Biochemist: The target is a YgjP-like metallopeptidase domain-containing protein, with this sequence: MKKSATPDWEPLEETVPFDLFKAEVQAWAQRLEVTPHEIHLRPMKRKWASCSSRGRLTFDTELLRQPAEFRREVIVHELLHLKVPNHGPLFKALLRAYLASDS

The starting binder is this nanobody: QVQLVESGGGLVQAGGSLRLSCAASRSMLLLLRVGWYRQAPGKQRELVADITKKGITNYADSVKGRFTIARDNAKNTAYLQMNSLKPEDTAVYYCNAEDYLEGGKQLWGQGTQVTVSS

Structure prediction before any mutation:
Amino acid sequence: MKKSATPDWEPLEETVPFDLFKAEVQAWAQRLEVTPHEIHLRPMKRKWASCSSRGRLTFDTELLRQPAEFRREVIVHELLHLKVPNHGPLFKALLRAYLASDS
Amino acid sequence: QVQLVESGGGLVQAGGSLRLSCAASRSMLLLLRVGWYRQAPGKQRELVADITKKGITNYADSVKGRFTIARDNAKNTAYLQMNSLKPEDTAVYYCNAEDYLEGGKQLWGQGTQVTVSS
């Protein structure tokens, strides 16, 4: 079997609409008990996302074309900066816990 | 954290070709930049080539036109195609990357030896 599960037609490229993405971010924000001040979508050259000290979240537009599991990792990672500003042991433990519970 | 494992090194005659691979233990999407450095005996480690998540490539002048870097996110692997190899390309080649989830921390593979005989 050379290919499996691939249809004979060309699949449409999967890009999540911004409104649906924003709803996903807000749903995770509620689960993490944080409130982002702003959610922006911009082309970004070096990062997938950023979080300002005032709680502005910016996400790379290309994230909308990535697999849902990857998008979830980025969203949770950036939202956690609203609770824990650095990548210390606490940050890593919480990230792992939230991502595991969603599976 | 993401681990990087190089392969594809070896002995080749001048003018020959090799393709190095760098396999990531997790999704390549987590790597903001992935690339190759090399270190010859008695010399400092130097950048050979890198490629960003947007596919923007950068090459050392000494390898331009001979080496090509690519990343394949679906296979979680980066490649360095090395053509027209010269004895001065002899070095240990290291895969290097910036890990998004670790705040851009640099990751290094263990290295693979490339030896070009004259």

Structural biologist: Nothing here is measured; all structures and outcomes are computed predictions.

Biochemist: Numbering sequentially along each chain, the first round makes binder mutations L30F, K53D, Y100A and E102L. L30 touches target F70; K53 engages target M44, K47, W48 and D60; Y100 meets target W48, V74, H77 and E78; and E102 pairs with target K92. How does the variant stack up against the starting design?

Structural biologist: Far behind in predicted binding, so the start remains the reference, our best design so far. No reliable pose emerges. Losing two salt bridges and an aromatic ring could explain that, but no single mutation can be blamed.

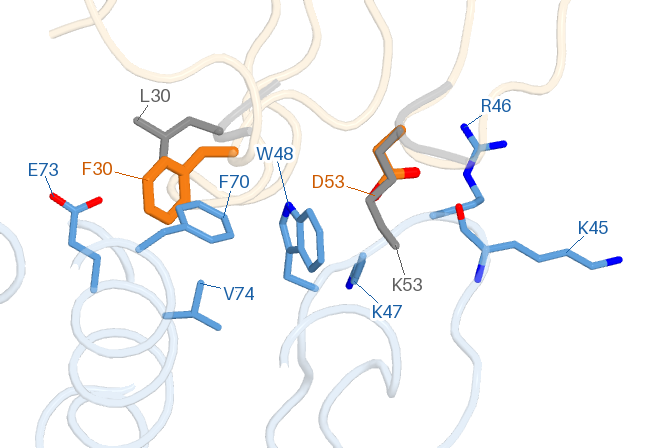
K53D and L30F overlaid on the earlier pose near target K47, W48 and F70, with old side chains gray, new ones orange and target residues blue. Only one of the repeated predictions is pictured each time, with dashes for its possible hydrogen bonds; the text goes by what most predictions agree on, which may be fewer bonds.

Biochemist: Binder L32, in CDR1, rests against target K47. Would L32D hurt the binder's grip?

Structural biologist: Yes, it is predicted to weaken binding. The binder's placement becomes uncertain. Aspartate beside lysine sounds attractive, but leucine may be using the lysine's hydrocarbon stem, a poor partner for a carboxylate.

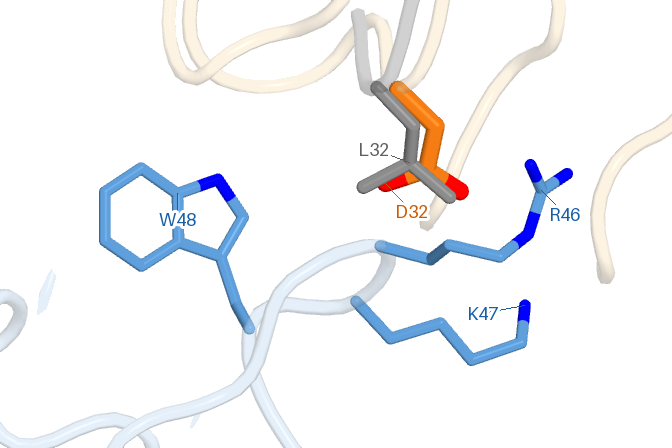
L32D beside target R46, K47 and W48.

Biochemist: Binder L29, also in CDR1, touches target W48, Q66 and F70, and its backbone hydrogen-bonds to W48. Is L29Y a help, a hindrance or neither?

Structural biologist: A predicted hindrance. There is no trustworthy pose to inspect, though tyrosine's long, rigid ring may not fit where leucine does.

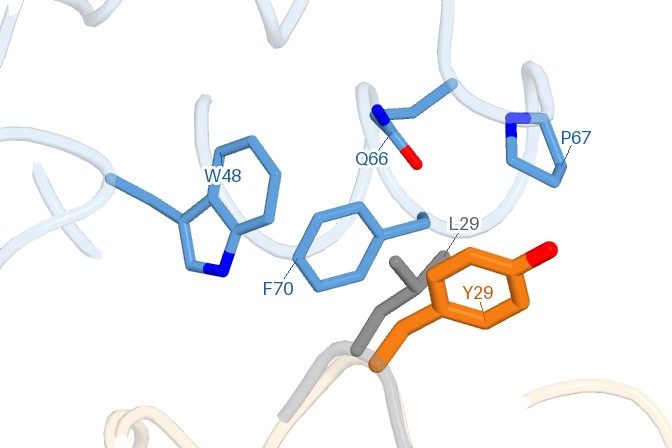
L29Y among target W48, Q66, P67 and F70.

Biochemist: In CDR2, binder K53 hydrogen-bonds to the target backbone at M44 and K47, leans on K47 and W48, and forms a salt bridge with D60. How does K53R compare with the reference?

Structural biologist: Far ahead in predicted binding, and it becomes the reference. Arginine keeps those bonds and the W48 contact, adding a hydrogen bond to the backbone of target R46. Its broad guanidinium group probably ties this loop down better, outweighing the lost packing against target K47 and between binder K54 and target K45.

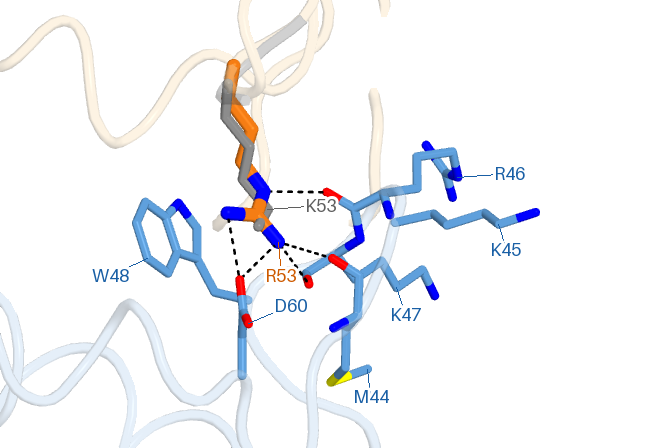
K53R with target M44 through W48 and D60.

Biochemist: In CDR3, binder L101 lies against target H77 and now makes a backbone hydrogen bond to it. Would L101S loosen the grip?

Structural biologist: No, predicted binding improves, so L101S joins K53R in the reference. Serine only grazes target H77 and H87, while binder K54 regains its packing against target K45. Leucine seems dispensable here, but the local contacts don't explain the gain.

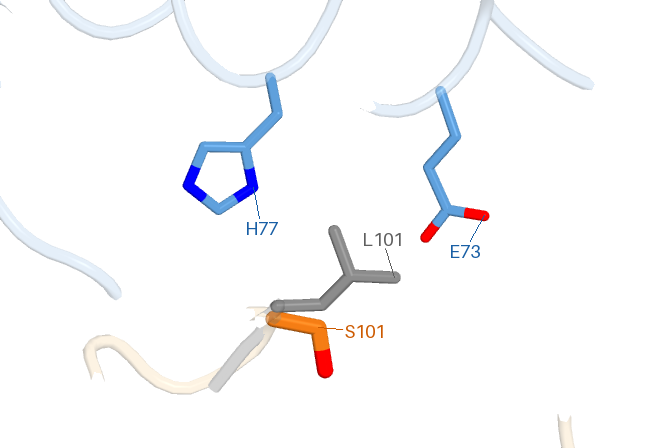
L101S near target E73 and H77.

Biochemist: Binder R53 holds the target backbone at M44, R46 and K47, besides contacting W48 and D60. What is your verdict on the reversal, R53K?

Structural biologist: A hindrance to predicted binding, so arginine stays. Lysine loses the bond to target R46, and binder K54 loses one to target M44. The charge is unchanged, which suggests that arginine's shape and extra hydrogen-bond donors matter.

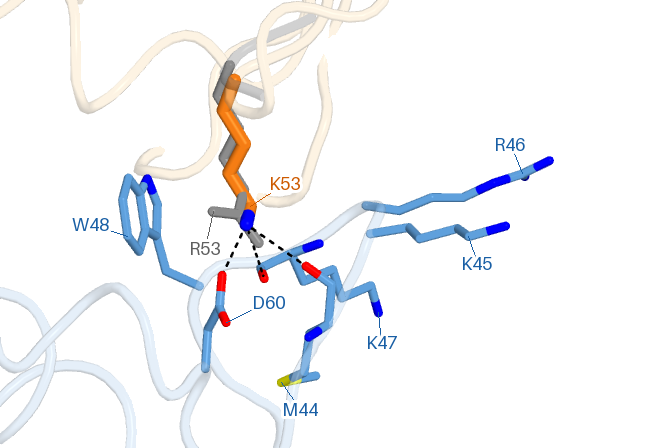
R53K beside target M44, R46, K47 and D60.

Biochemist: Binder Y100, in CDR3, nestles against target W48, V74 and H77 and hydrogen-bonds to E78. Where does Y100T stand against the reference?

Structural biologist: Far behind, by prediction. The binder finds no dependable placement. Threonine retains a hydroxyl but is probably too short to span the gap between target W48 and the helix carrying H77.

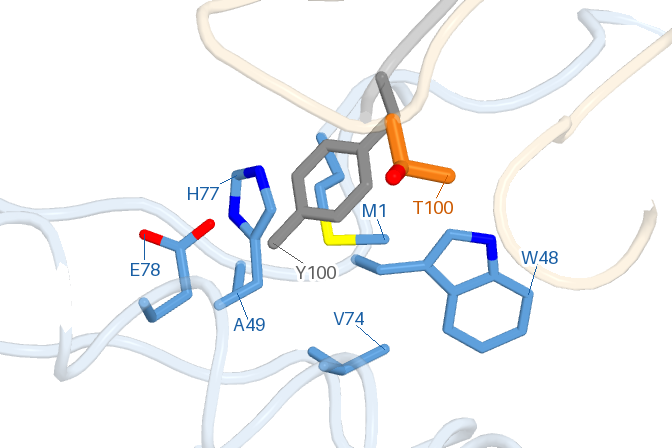
Y100T among target W48, V74, H77 and E78.

Biochemist: This round combines R26K, S27R, L30V and Y100N. Binder R26 forms a salt bridge with target E73, S27 skims target F70, L30 rests on that same ring, and Y100 has the contacts just described. Would the set hurt binding?

Structural biologist: Yes, the predicted loss is large. Binder R27 takes over the E73 bridge from position 26 and, like V30, contacts target F70. Binder N100 merely brushes target K47, W48 and H77, and binder K54 slips off target K45. The missing ring is a plausible cause, though it isn't isolated here.

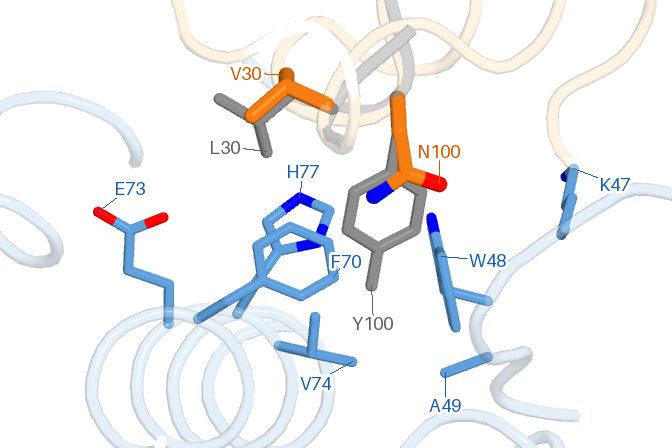
Y100N and L30V near target W48, F70 and H77.

Biochemist: Does Y100I help or hinder, replacing the binder's ring against target W48, V74 and H77 and its bond to E78?

Structural biologist: It greatly hinders predicted binding. No convincing pose appears. Taken with threonine, this suggests that a branched side chain, even a hydrophobic one, cannot supply the reach and flat face of a ring.

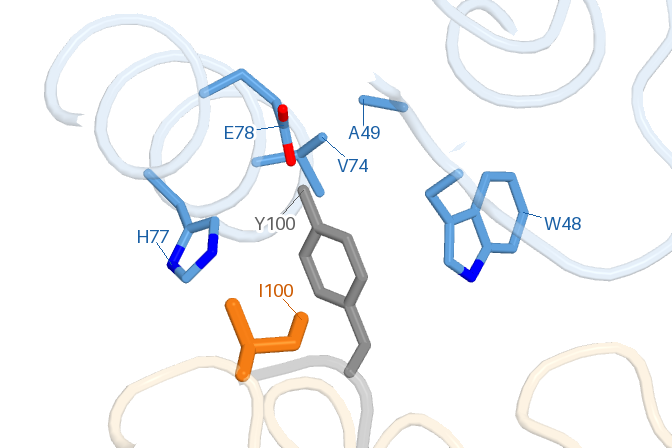
Y100I beside target W48, V74, H77 and E78.

Biochemist: Binder L29 currently touches target W48 and F70, with its backbone bonded to W48. How does L29T measure up?

Structural biologist: Far below the reference in modelled binding. The backbone bond and F70 contact survive, but packing against W48 goes, as does that of binder K54 against target K45. With tyrosine also unfavorable, this site seems to prefer leucine's medium-sized, nonpolar shape.

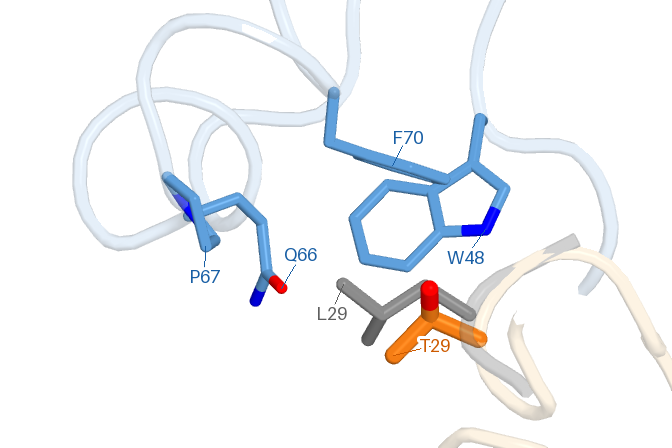
L29T with target W48, Q66, P67 and F70.

Biochemist: Binder L32 now lies along target R46 and K47. Would L32Y weaken the hold?

Structural biologist: Yes, predicted binding drops sharply. Tyrosine still touches both residues, so the contacts don't explain it. Perhaps the ring fits this loop less comfortably than leucine.

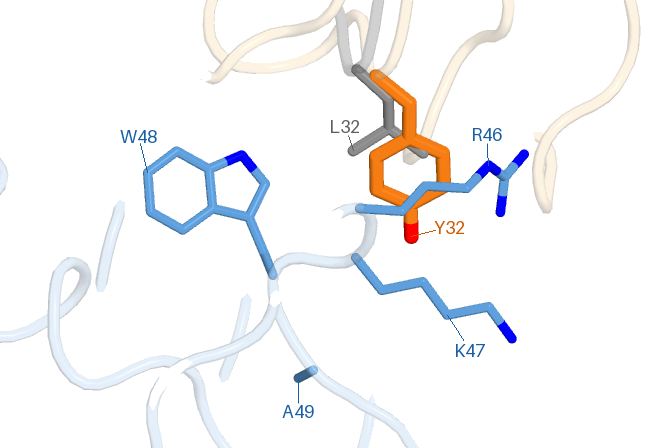
L32Y near target R46, K47, W48 and A49.

Biochemist: Next come L29D, L30N, Y100F and S101R together. Binder L29 touches target W48 and F70, and L30 shares F70. Binder Y100 contacts target W48, V74, H77 and E78, while S101 hardly reaches target H77 and H87. Your verdict?

Structural biologist: A major hindrance in the prediction. The pose is too uncertain to assign contacts. Putting polar groups against target F70 in place of two leucines may be costly, but the four effects cannot be separated.

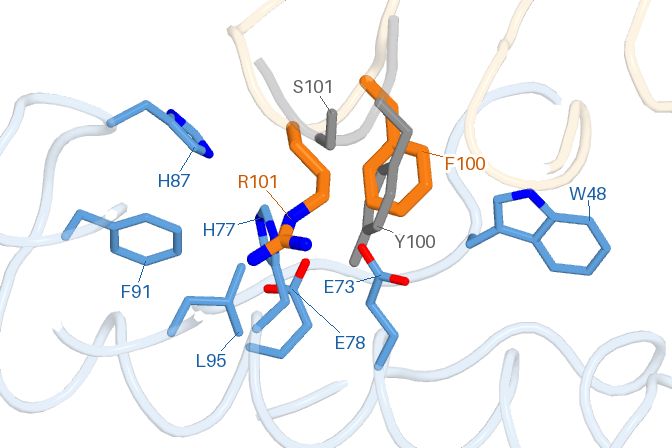
Y100F and S101R overlaid on the earlier pose near target W48, H77, E78 and H87.

Biochemist: How does L32R fare against the reference, where the binder's leucine contacts target R46 and K47?

Structural biologist: It trails far behind in computed binding. No pose is reliable, though repulsion from those positive residues is plausible. Since aspartate and tyrosine also lose, the broader preference is probably for a compact, nonpolar side chain.

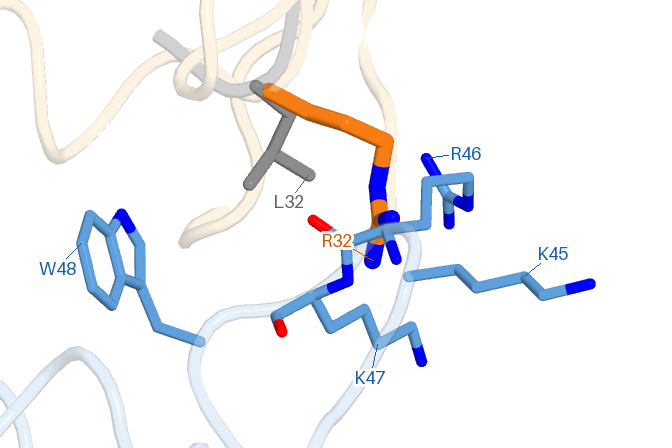
L32R overlaid on the earlier pose beside target K45, R46, K47 and W48.

Biochemist: Binder R53 bonds to the target loop's backbone, rests on W48 and pairs with D60. Would R53I cost any grip?

Structural biologist: Yes, a great deal, as modelled. Isoleucine keeps only the W48 contact. Binder L32 and K54 lose their packing against target R46 and K45, respectively, and binder R33 sits near the like charge of R46. Arginine's polar bonds probably position this whole patch.

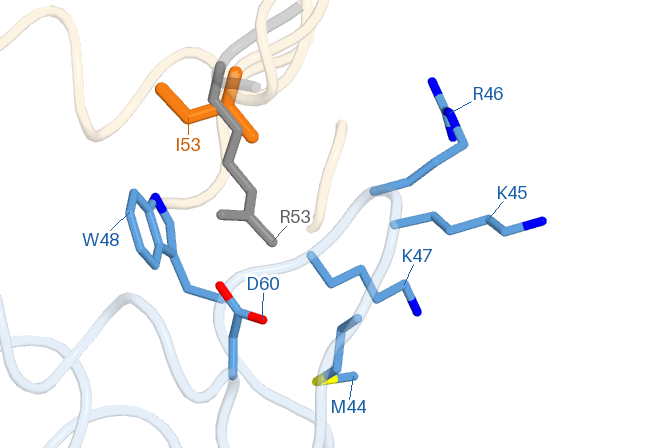
R53I with target M44 through W48 and D60.

Biochemist: Binder R26, in CDR1, has that salt bridge to target E73. Is R26F a help or a hindrance?

Structural biologist: A hindrance to expected binding. Phenylalanine finds no lasting partner. Binder L30 gains contact with target E73, but binder L29 stops packing against target W48. The likely cost is losing the charge pair without enough in return.

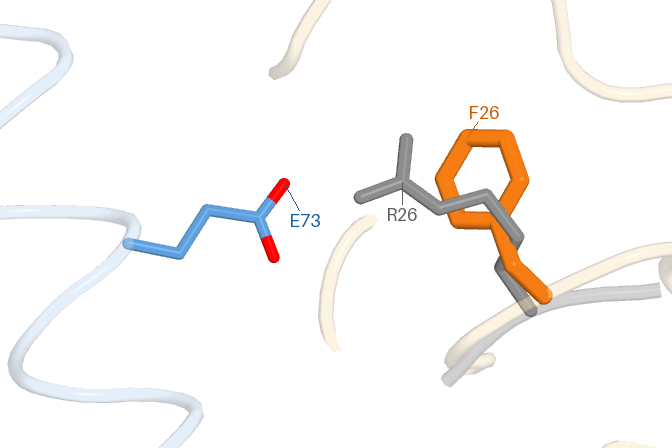
R26F and target E73.

Biochemist: Now take L30W, Y100F, S101K and Q106E. Binder L30 touches target F70; Y100 meets target W48, V74, H77 and E78; S101 grazes target H77 and H87; and Q106, in CDR3, has no consistent contact. How does this variant stack up?

Structural biologist: Ahead in predicted binding, so all four enter the reference. Binder W30 spreads over target F70, E73, V74 and H77 and hydrogen-bonds to E73. F100 sits against target K47, W48, A49 and H77, without the E78 bond. The backbone of K101 bonds to target H77, while E106 stays unengaged.

Elsewhere, binder R26 loses its salt bridge, and L29 trades packing against target W48 for P67. Tryptophan's broad coverage of the helix may offset the losses, but no mutation can take sole credit.

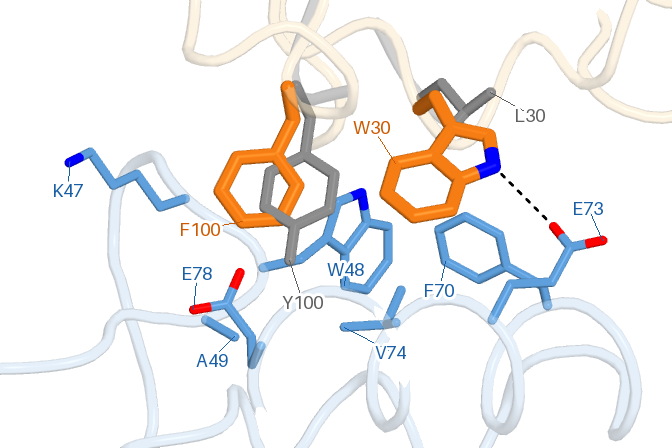
Y100F and L30W among target K47, W48, A49, F70, E73 and V74.

Biochemist: In CDR2, binder K54 bonds to the backbone of target M44, touches K45 and pairs with D60. Would K54E hurt the grip?

Structural biologist: Yes, predicted binding is much weaker, so lysine stays. The pose shifts, glutamate exchanges those contacts for a bond to the backbone of target R46, and binder L29 leaves target P67. Repulsion from target D60 is a likely cause.

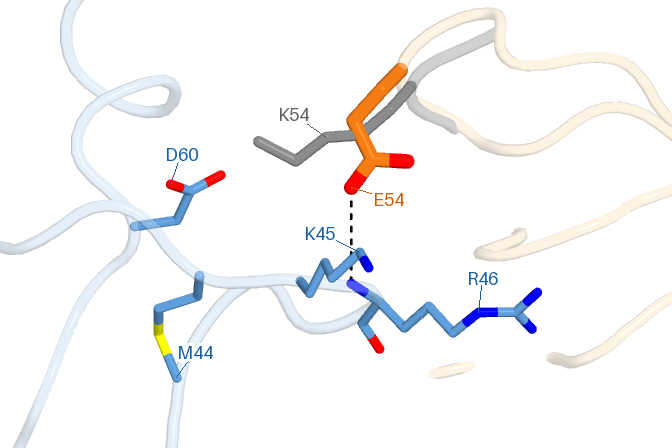
K54E near target M44, K45, R46 and D60.

Biochemist: Which design is best overall?

Structural biologist: The one carrying L30W, K53R, Y100F, L101K and Q106E relative to the start. It is predicted to bind far better, with a confidently modelled interface: QVQLVESGGGLVQAGGSLRLSCAASRSMLWLLRVGWYRQAPGKQRELVADITRKGITNYADSVKGRFTIARDNAKNTAYLQMNSLKPEDTAVYYCNAEDFKEGGKELWGQGTQVTVSS

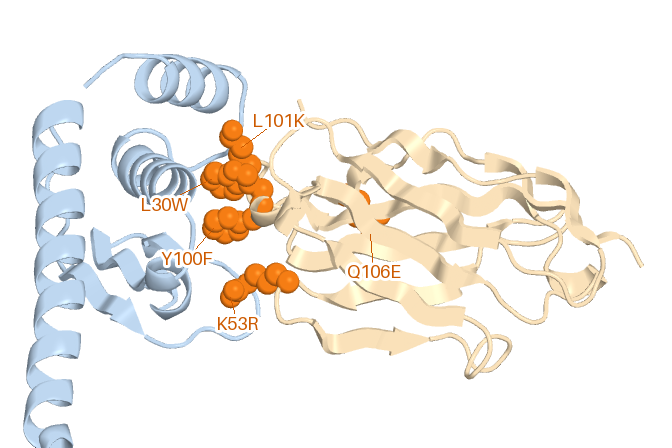
The final complex, with the target pale blue, the binder pale orange and side chains that differ from the start as orange spheres.

Biochemist: So what does this target want from a binder?

Structural biologist: At the target's M44 to W48 loop and D60, the predictions favor positive hydrogen-bond donors: arginine at binder position 53, the clearest single gain, and lysine at 54. They favor leucine at 29, against target P67 and F70, and at 32, along target R46 and K47. Binder position 100 appears to need an aromatic ring between target W48 and H77. Phenylalanine there and tryptophan at 30, covering the helix, are supported only as part of a combination.

Binder E98 and E102 add salt bridges to target R46 and K92, respectively, though neither is tested alone. Binder position 101 can do without leucine, and R26 is preferable to phenylalanine even though its bridge is absent from the best design. The predictions argue against an acid at 54, a purely hydrophobic residue at 53, removing the ring at 100, and swapping the leucines at 29 or 32 for polar, charged or bulkier side chains.